Biochemist: The target is the FKBP-type PPIase domain of trigger factor from Legionella pneumophila subsp. pneumophila: GDKVVIDFQGFLDDKPFQGGSAEGYELVIGSGSMIPGFEDGIVGGKIDKPFDIKVSFPEDYGHKDLAGKEATFKITIKKIMEGKLP

The starting antibody Fv is: VH: EVQLVESGAEVKKPGSSVKVSCMASGGSILANIFSWVRQAPGQGLEWMGGILPLLADKNYAQKFQGRVTITADASTSTVYMELSSLRSEDTAVYYCARRNLKTLDSPEPTPKEVWGQGTTVTVSS VL: QSALTQPASLSGSPGQSITISCSGSSSDLLGSNNVSWYQQHPGKAPKLIIYDVSKRPSGVSDRLSGSKSGTTASLTISGLQAEDEADYYCSSELGSLPMVFGGGTKLTVL

The predicted pose of the binder on its target:
């Protein structure tokens, strides 16, 4: 699993939602635990080239306003690094 | 001000499990990283794992792989840590810690990190 | 046994400057990862005092400073005060997760 640093902003019905954005978030590709479609949607993105991914929150997601809904995440990859755990 | 309230102290027998809760005040937990860190009596800090609730992005320390489960329920603003197959060496204070992420629409340049007061888990027969 | 080595204890007098070292066993721990420092008073939860090697969270005194050279990080406390008496931990961070803590340093102010 490579590590990527991303900026992202999430949208429901073309509107940003509270708690749906971050700058400089580091994640490890291949964890398998994230919401469906998020990791796969990042594969193939290029550094500093924004792109959108669509993901669906599970029906049993622990937030009533998001559960079962489709969101669009606008992603910018800032850095790609070799994944190493200390 | 954000506060983290952990569940009460636990006394457990070897071989059982414990589930500690960490309830956050002051808004959504979605774009915050939560860590669980324990400290045995007279010992140092030991990171167990963490989660970003928005994406359910979880990471566990290798030592605890297979025994620890971290989950989050954003509707109740609560993060949980469950540790199974308890042994006497698991006797410790268990802390949750929360660090906000920098957001695209916020000018905040520095992280804010808050810790719970800790939950004492005692494992004895 | 921690992969980040700190002295077990240090002491200093009020007004002195003191430096706590944190040495990694490999370049992966401190060479490329961010470093944070935590302060813990007896009976209290830890508090983040340094992040990203040298940056202070809001509300942390400018008497505290951090640096890194090679695989060694350092926390310096200038103008030592009684309230600085505490345990101090370095941490190697991955994505703001304190993946590894040092063994801790007990600082006594005499």
């Amino acid at each position: 699993g490579d590590k990527v640093v991303i900026d992202f902003q999430g949208f429901l019905d073309d509107k940003p939602f509270q708690g749906g954005s971050a700058e400089g978030y580091e994640l490890v590709i291949g964890s398998g635990s994230m919401i469906p479609g998020f990791e796969d949607g990042i594969v193939g993105g290029k550094i500093d080239k924004p792109f959108d991914i669509k993901v669906s929150f599970p029906e049993d997601y622990g937030h009533k306003d998001l559960a079962g809904k489709e969101a669009t995440f606008k992603i910018t990859i800032k850095k790609i690094m070799e994944g190493k755990l200390p | 001000e954000v506060q983290l309230v952990e569940s009460g102290a636990e006394v457990k027998k070897p071989g059982s499990s414990v589930k500690v809760s960490c309830m956050a005040s002051g808004g959504s937990i979605l774009a915050n990283i939560f860590s669980w860190v324990r400290q045995a009596p007279g010992q140092g800090l030991e990171w167990m794992g963490g989660i970003l609730p928005l994406l359910a992005d979880k990471n566990y320390a290798q030592k605890f792989q297979g025994r620890v489960t971290i989950t989050a329920d954003a509707s109740t603003s609560t993060v949980y840590m469950e540790l199974s197959s308890l042994r006497s060496e698991d006797t410790a204070v268990y802390y949750c810690a929360r660090r906000n992420l920098k957001t695209l629409d916020s000018p905040e340049p520095t992280p804010k990190e808050v810790w719970g007061q800790g939950t004492t888990v005692t494992v004895s027969s | 046994q921690s992969a980040l080595t700190q002295p077990a204890s240090l002491s200093g007098s009020p007004g002195q400057s003191i430096t706590i070292s944190c040495s990694g066993s490999s370049s992966d721990l401190l060479g490329s990862n961010n470093v944070s420092w935590y302060q813990q008073h007896p009976g209290k939860a830890p508090k983040l005092i340094i992040y990203d090697v040298s940056k202070r969270p809001s509300g942390v005194s400018d008497r505290l400073s951090g640096s890194k050279s090679g695989t060694t990080a350092s926390l310096t406390i200038s103008g030592l005060q009684a309230e600085d008496e505490a345990d101090y931990y370095c941490s190697s961070e991955l994505g703001s997760l304190p993946m590894v803590f040092g063994g801790g340093t007990k600082l006594t102010v005499l």

Structural biologist: All the structures and binding effects we discuss come from a computer model, not from measurement.

Biochemist: Numbering each chain sequentially, the first round makes heavy P53Y and L54A in CDR-H2. What happens?

Structural biologist: Computed binding drops sharply. Heavy Y53 adds hydrogen bonds to the backbone of target G62 and H63, but A54 cannot fill the leucine's place among target F8, F17, F57 and F73. Emptying that aromatic pocket probably costs more than the tyrosine brings.

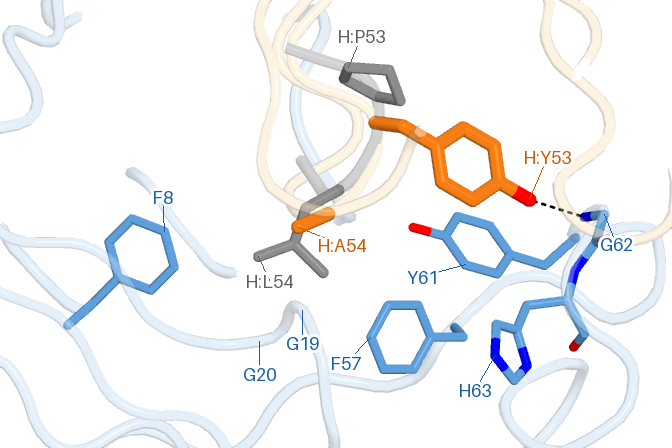
Heavy P53Y and L54A near target F8, F57 and Y61, with old side chains gray, new ones orange and target residues blue. In every panel, a dashed line is a polar contact in that particular model; only those that persist from model to model count as bonds in the text.

Biochemist: What about heavy D57W with light G95K, in CDR-L3?

Structural biologist: By the model, that is far less likely to bind. The tryptophan reaches target S33 but gives up the aspartate's hydrogen bond to target Y25. The lysine loses the glycine's backbone bond to target E26. Either loss could matter.

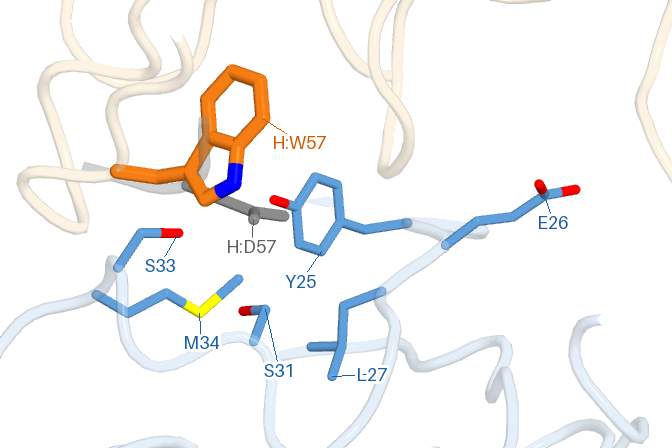
Heavy D57W with target Y25, S33 and M34.

Biochemist: And heavy A56I with K58T, both in CDR-H2?

Structural biologist: Computed binding goes up, and this becomes the parent sequence. Both old residues only grazed the target. Now both hydrogen-bond to target S33 through their backbones, and the isoleucine rests against target I35 and Y61. A larger hydrophobic side chain seems to suit that surface, though the credit belongs to the pair.

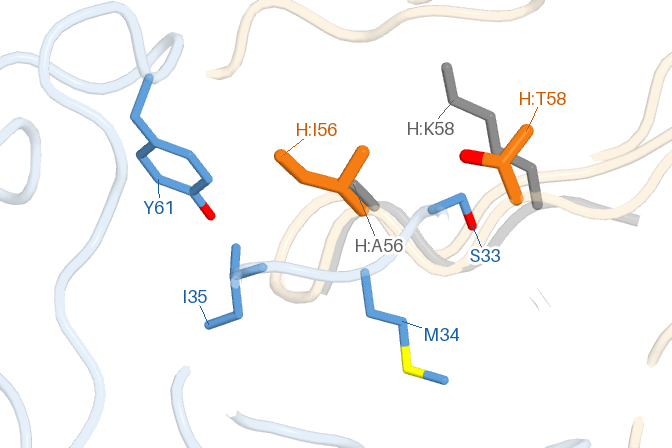
Heavy A56I and K58T beside target S33, I35 and Y61.

Biochemist: Next come heavy L52D in CDR-H2 and light D28S in CDR-L1.

Structural biologist: Computed binding goes down. Light S28 still touches target K84, and heavy D52 gains a hydrogen bond to target Y25, where leucine only made nonpolar contact. However, heavy I33 loses that tyrosine, and heavy I56 loses its bond to target S33. A charge may fit poorly in this hydrophobic neighborhood.

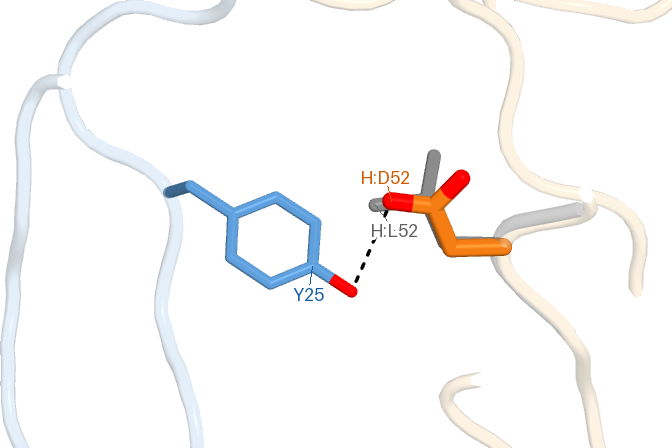
Heavy L52D next to target Y25.

Biochemist: How do heavy L55D and I56L fare?

Structural biologist: They make binding much less likely, by the model, which cannot place this antibody reliably. In the parent, heavy L55 sits among target F8, I35, F38 and F73. Burying a carboxylate there would be expensive, so I suspect it more than the conservative swap next door.

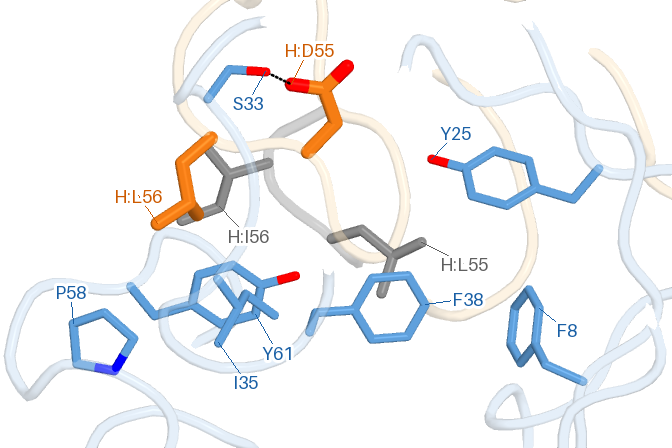
Heavy L55D and I56L with target F8, I35, F38 and Y61.

Biochemist: Suppose it is heavy L55H, with light V100L in CDR-L3?

Structural biologist: Again computed binding falls steeply, and the pose is too uncertain to read contacts from. Histidine brings polar nitrogens into the leucine's oily site, which is a plausible cause. The light valine lay against target P86, and its replacement could contribute.

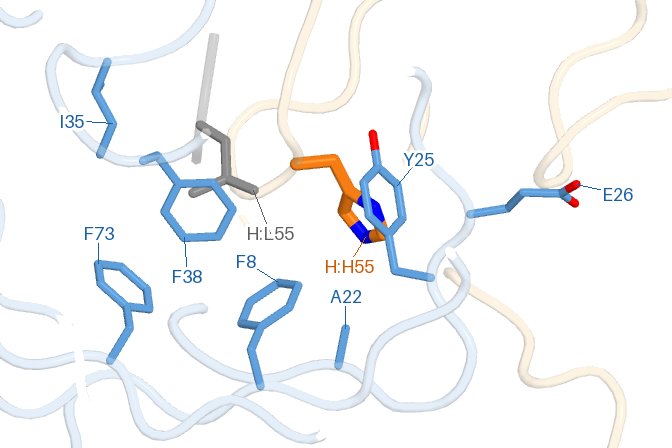
Heavy L55H, laid onto the parent's pose, with target F8, I35, F38 and F73.

Biochemist: Then heavy D57N, together with heavy T103P in CDR-H3?

Structural biologist: This pair is more likely to bind, by the model, so both mutations enter the parent sequence. Asparagine keeps the hydrogen bond to target Y25 and adds one to the backbone of target S33, as an amide can donate where a carboxylate only accepts. Nearby, heavy N59 bonds to target S31. The proline, like the threonine, hardly meets the target, though it might stiffen its loop.

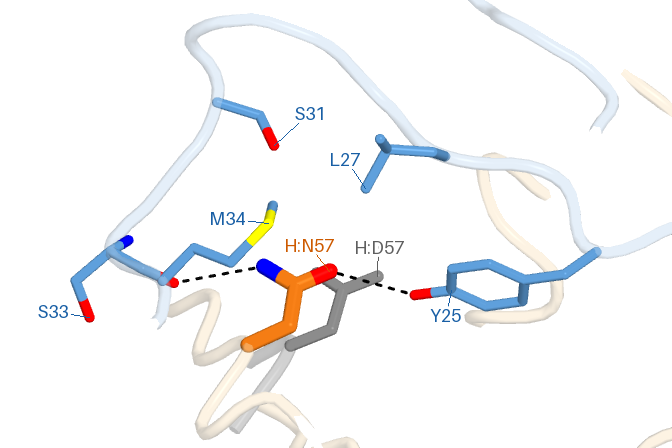
Heavy D57N among target Y25, S31, S33 and M34.

Biochemist: What do heavy L104I in CDR-H3 and light N33D in CDR-L1 do?

Structural biologist: They lower computed binding. The isoleucine stays near target S21 and E23 but no longer reaches target D7 and Q9, perhaps because it branches earlier than leucine. Light D33 loses the asparagine's hydrogen bond to the backbone of target K84, consistent with removing a donor.

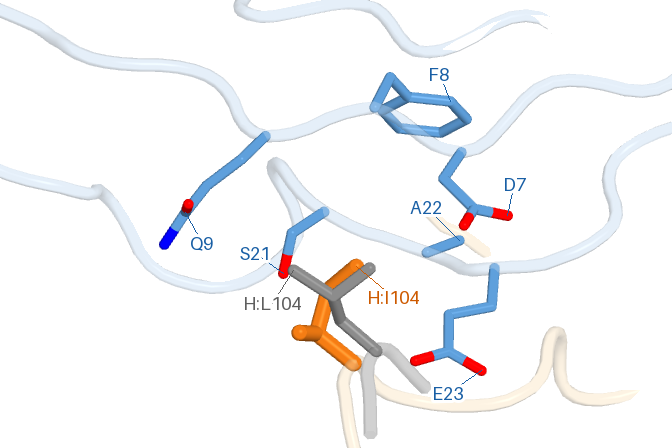
Heavy L104I with target D7, Q9, S21 and E23.

Biochemist: Now heavy T58W and light L29Q, in CDR-L1.

Structural biologist: The model makes that less likely to bind. Tryptophan keeps a backbone bond to target S33 and leans against it, but heavy N59 loses its bond to target S31. The glutamine drops the leucine's contact with target P86, whose ring probably prefers a nonpolar partner.

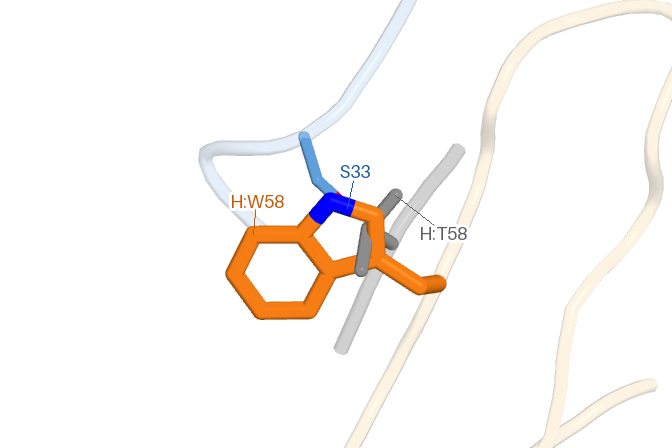
Heavy T58W beside target S33.

Biochemist: And heavy L30Q in CDR-H1, with heavy N57M?

Structural biologist: Computed binding goes down a long way, and the antibody shifts. Glutamine gives up the leucine's fit against target G19 and H63. Methionine trades the asparagine's hydrogen bonds for contact with target L27, I35 and F38, while heavy residues 53 to 55 lose their backbone bonds to target Y61 and I35. The extra hydrophobic contact may come at the price of unseating the loop.

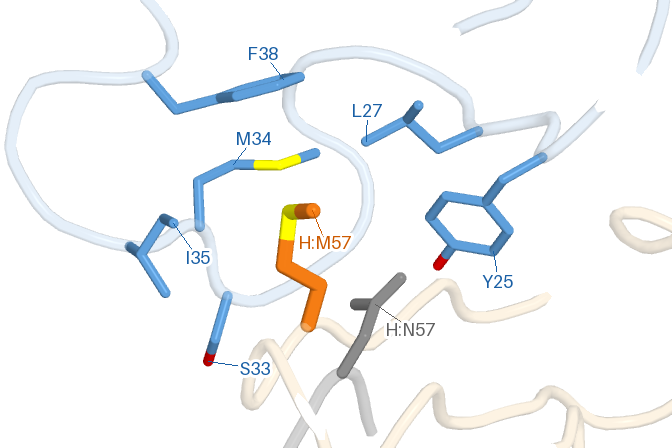
Heavy N57M with target Y25, L27, M34, I35 and F38.

Biochemist: What follows from heavy L54M and L55K?

Structural biologist: A large fall in computed binding, with a shifted pose. Methionine retains target F8 and F73 but loses target F17, G20 and the bond to Y61. Lysine leaves the leucine's hydrophobic site for target S33 and M34. As with aspartate and histidine, the likely lesson is that this site disfavors polar groups.

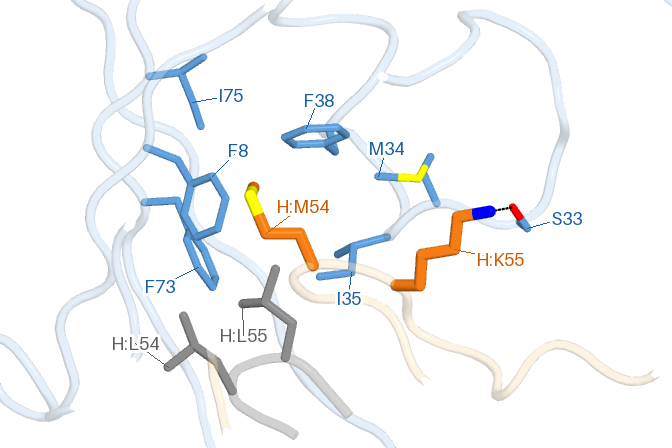
Heavy L54M and L55K, with the parent laid onto the new pose, near target F8, S33, M34 and F73.

Biochemist: How about light D28Y with light S96P, in CDR-L3?

Structural biologist: Computed binding declines. The tyrosine meets target P86 instead of K84, and light L29 loses its own contact with P86, so this may be merely an exchange. Where serine only brushed target E26, the proline touches target Y25. Light S32 and heavy D105 also lose backbone bonds to the target.

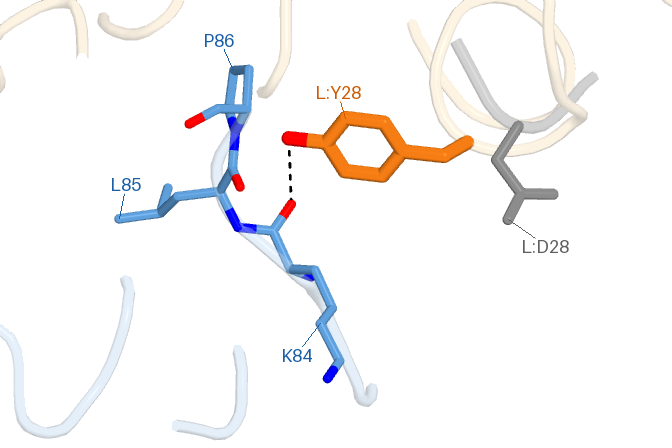
Light D28Y, with the parent laid onto the new pose, beside target K84, L85 and P86.

Biochemist: Take heavy A31S in CDR-H1, with heavy L54Y.

Structural biologist: That is much less likely to bind, by the model. Serine turns the alanine's contact with target G19 into a hydrogen bond. But the tyrosine lies against target H63 and L66, outside the aromatic pocket, and heavy framework residue A74 loses its hold on target G62 and H63. The ring is probably a poor fit for the leucine's space.

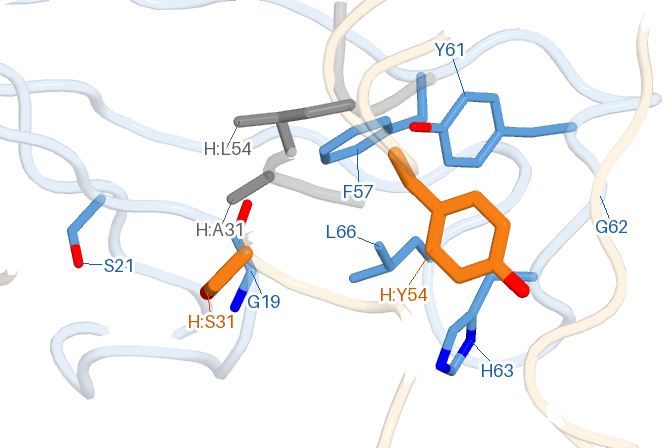
Heavy A31S and L54Y with target G19, F57, H63 and L66.

Biochemist: And heavy L52F with heavy E108N, in CDR-H3?

Structural biologist: Up goes computed binding, giving a new parent sequence. Phenylalanine keeps the leucine's contact with target Y25 and extends to target F8, while heavy L54 regains target F57. Joining that aromatic cluster is the likeliest explanation. Heavy residue 108 has no consistent contact before or after, although removing its charge could act indirectly.

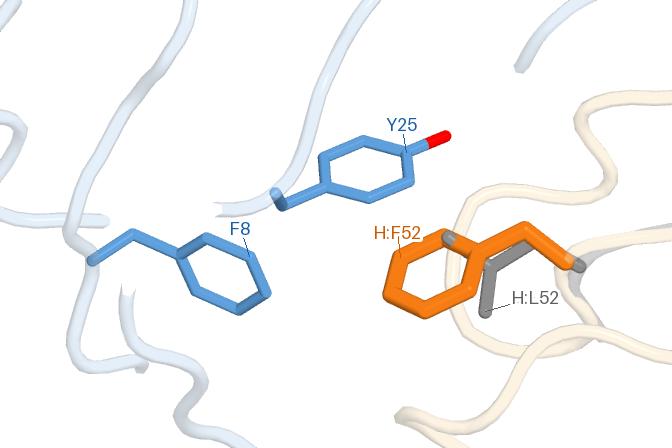
Heavy L52F with target F8 and Y25.

Biochemist: What happens with heavy A31P and F52Y?

Structural biologist: Computed binding falls heavily, and the contacts do not really explain it. Tyrosine touches target F8 and Y25 just as phenylalanine does, and proline sits closer against target G19 than alanine. A buried hydroxyl or a strained CDR-H1 is possible, but both are guesses.

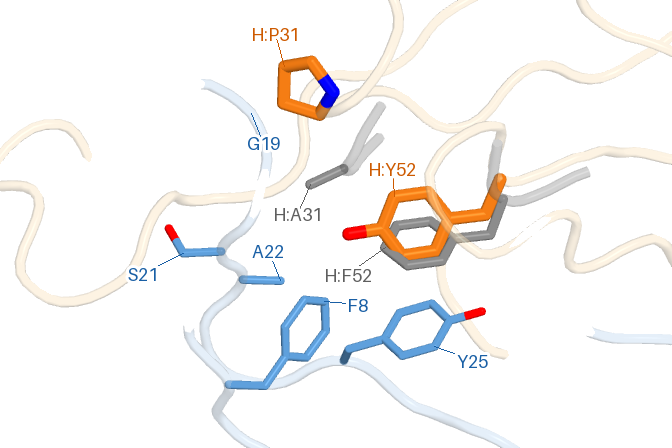
Heavy A31P and F52Y near target F8, G19 and Y25.

Biochemist: And light S26A with D28F, both in CDR-L1?

Structural biologist: Computed binding is essentially unchanged, so the parent sequence stays. Light residue 26 makes no lasting contact either way. Phenylalanine keeps the aspartate's contact with target K84 and adds target L85 and P86, which suggests that covering more of this edge brings little.

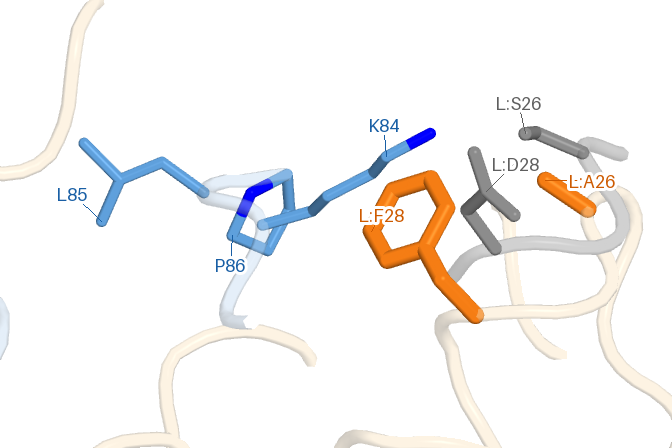
Light S26A and D28F with target K84, L85 and P86.

Biochemist: Which design comes out best overall?

Structural biologist: The one carrying heavy L52F, A56I, D57N, K58T, T103P and E108N, with the light chain unchanged. By the model it is far more likely to bind than the start, and its predicted interface is confident.

Its sequence is: VH: EVQLVESGAEVKKPGSSVKVSCMASGGSILANIFSWVRQAPGQGLEWMGGIFPLLINTNYAQKFQGRVTITADASTSTVYMELSSLRSEDTAVYYCARRNLKPLDSPNPTPKEVWGQGTTVTVSS VL: QSALTQPASLSGSPGQSITISCSGSSSDLLGSNNVSWYQQHPGKAPKLIIYDVSKRPSGVSDRLSGSKSGTTASLTISGLQAEDEADYYCSSELGSLPMVFGGGTKLTVL

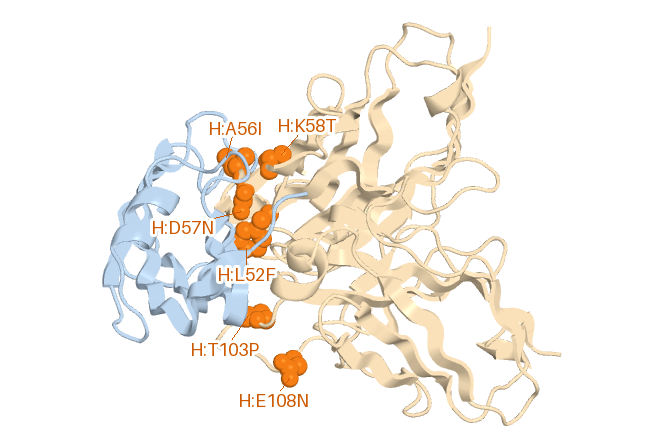
The final complex, with the target pale blue, the antibody pale orange and side chains that differ from the start as orange spheres.

Biochemist: So what does this target want from a binder?

Structural biologist: The predictions favor an interface centered on CDR-H2, with the caution that every mutation came with a partner. They favor leucines at heavy 54 and 55, filling the hydrophobic site formed by target F8, F17, I35, F38, F57 and F73, with backbone bonds to target Y61 and I35. Around them they favor phenylalanine at heavy 52 against target F8 and Y25, isoleucine at heavy 56 against target Y61, and small polar residues at heavy 57 to 59, bonding to target Y25 and the S31 to S33 loop.

At the edges, the best design keeps heavy L30 against target G19 and H63, heavy K102 in a salt bridge with target E23, and heavy L104 along target D7 to Q9. Light N33 bonds to the backbone of target K84, and nonpolar light residues cover target P86.

The predictions argue against polar or charged side chains at heavy 55, a smaller or bulkier residue at heavy 54, aspartate or tyrosine at heavy 52, and large side chains at heavy 57 and 58. Above all, they disfavor new contacts that come at the expense of the two leucines or their backbone bonds.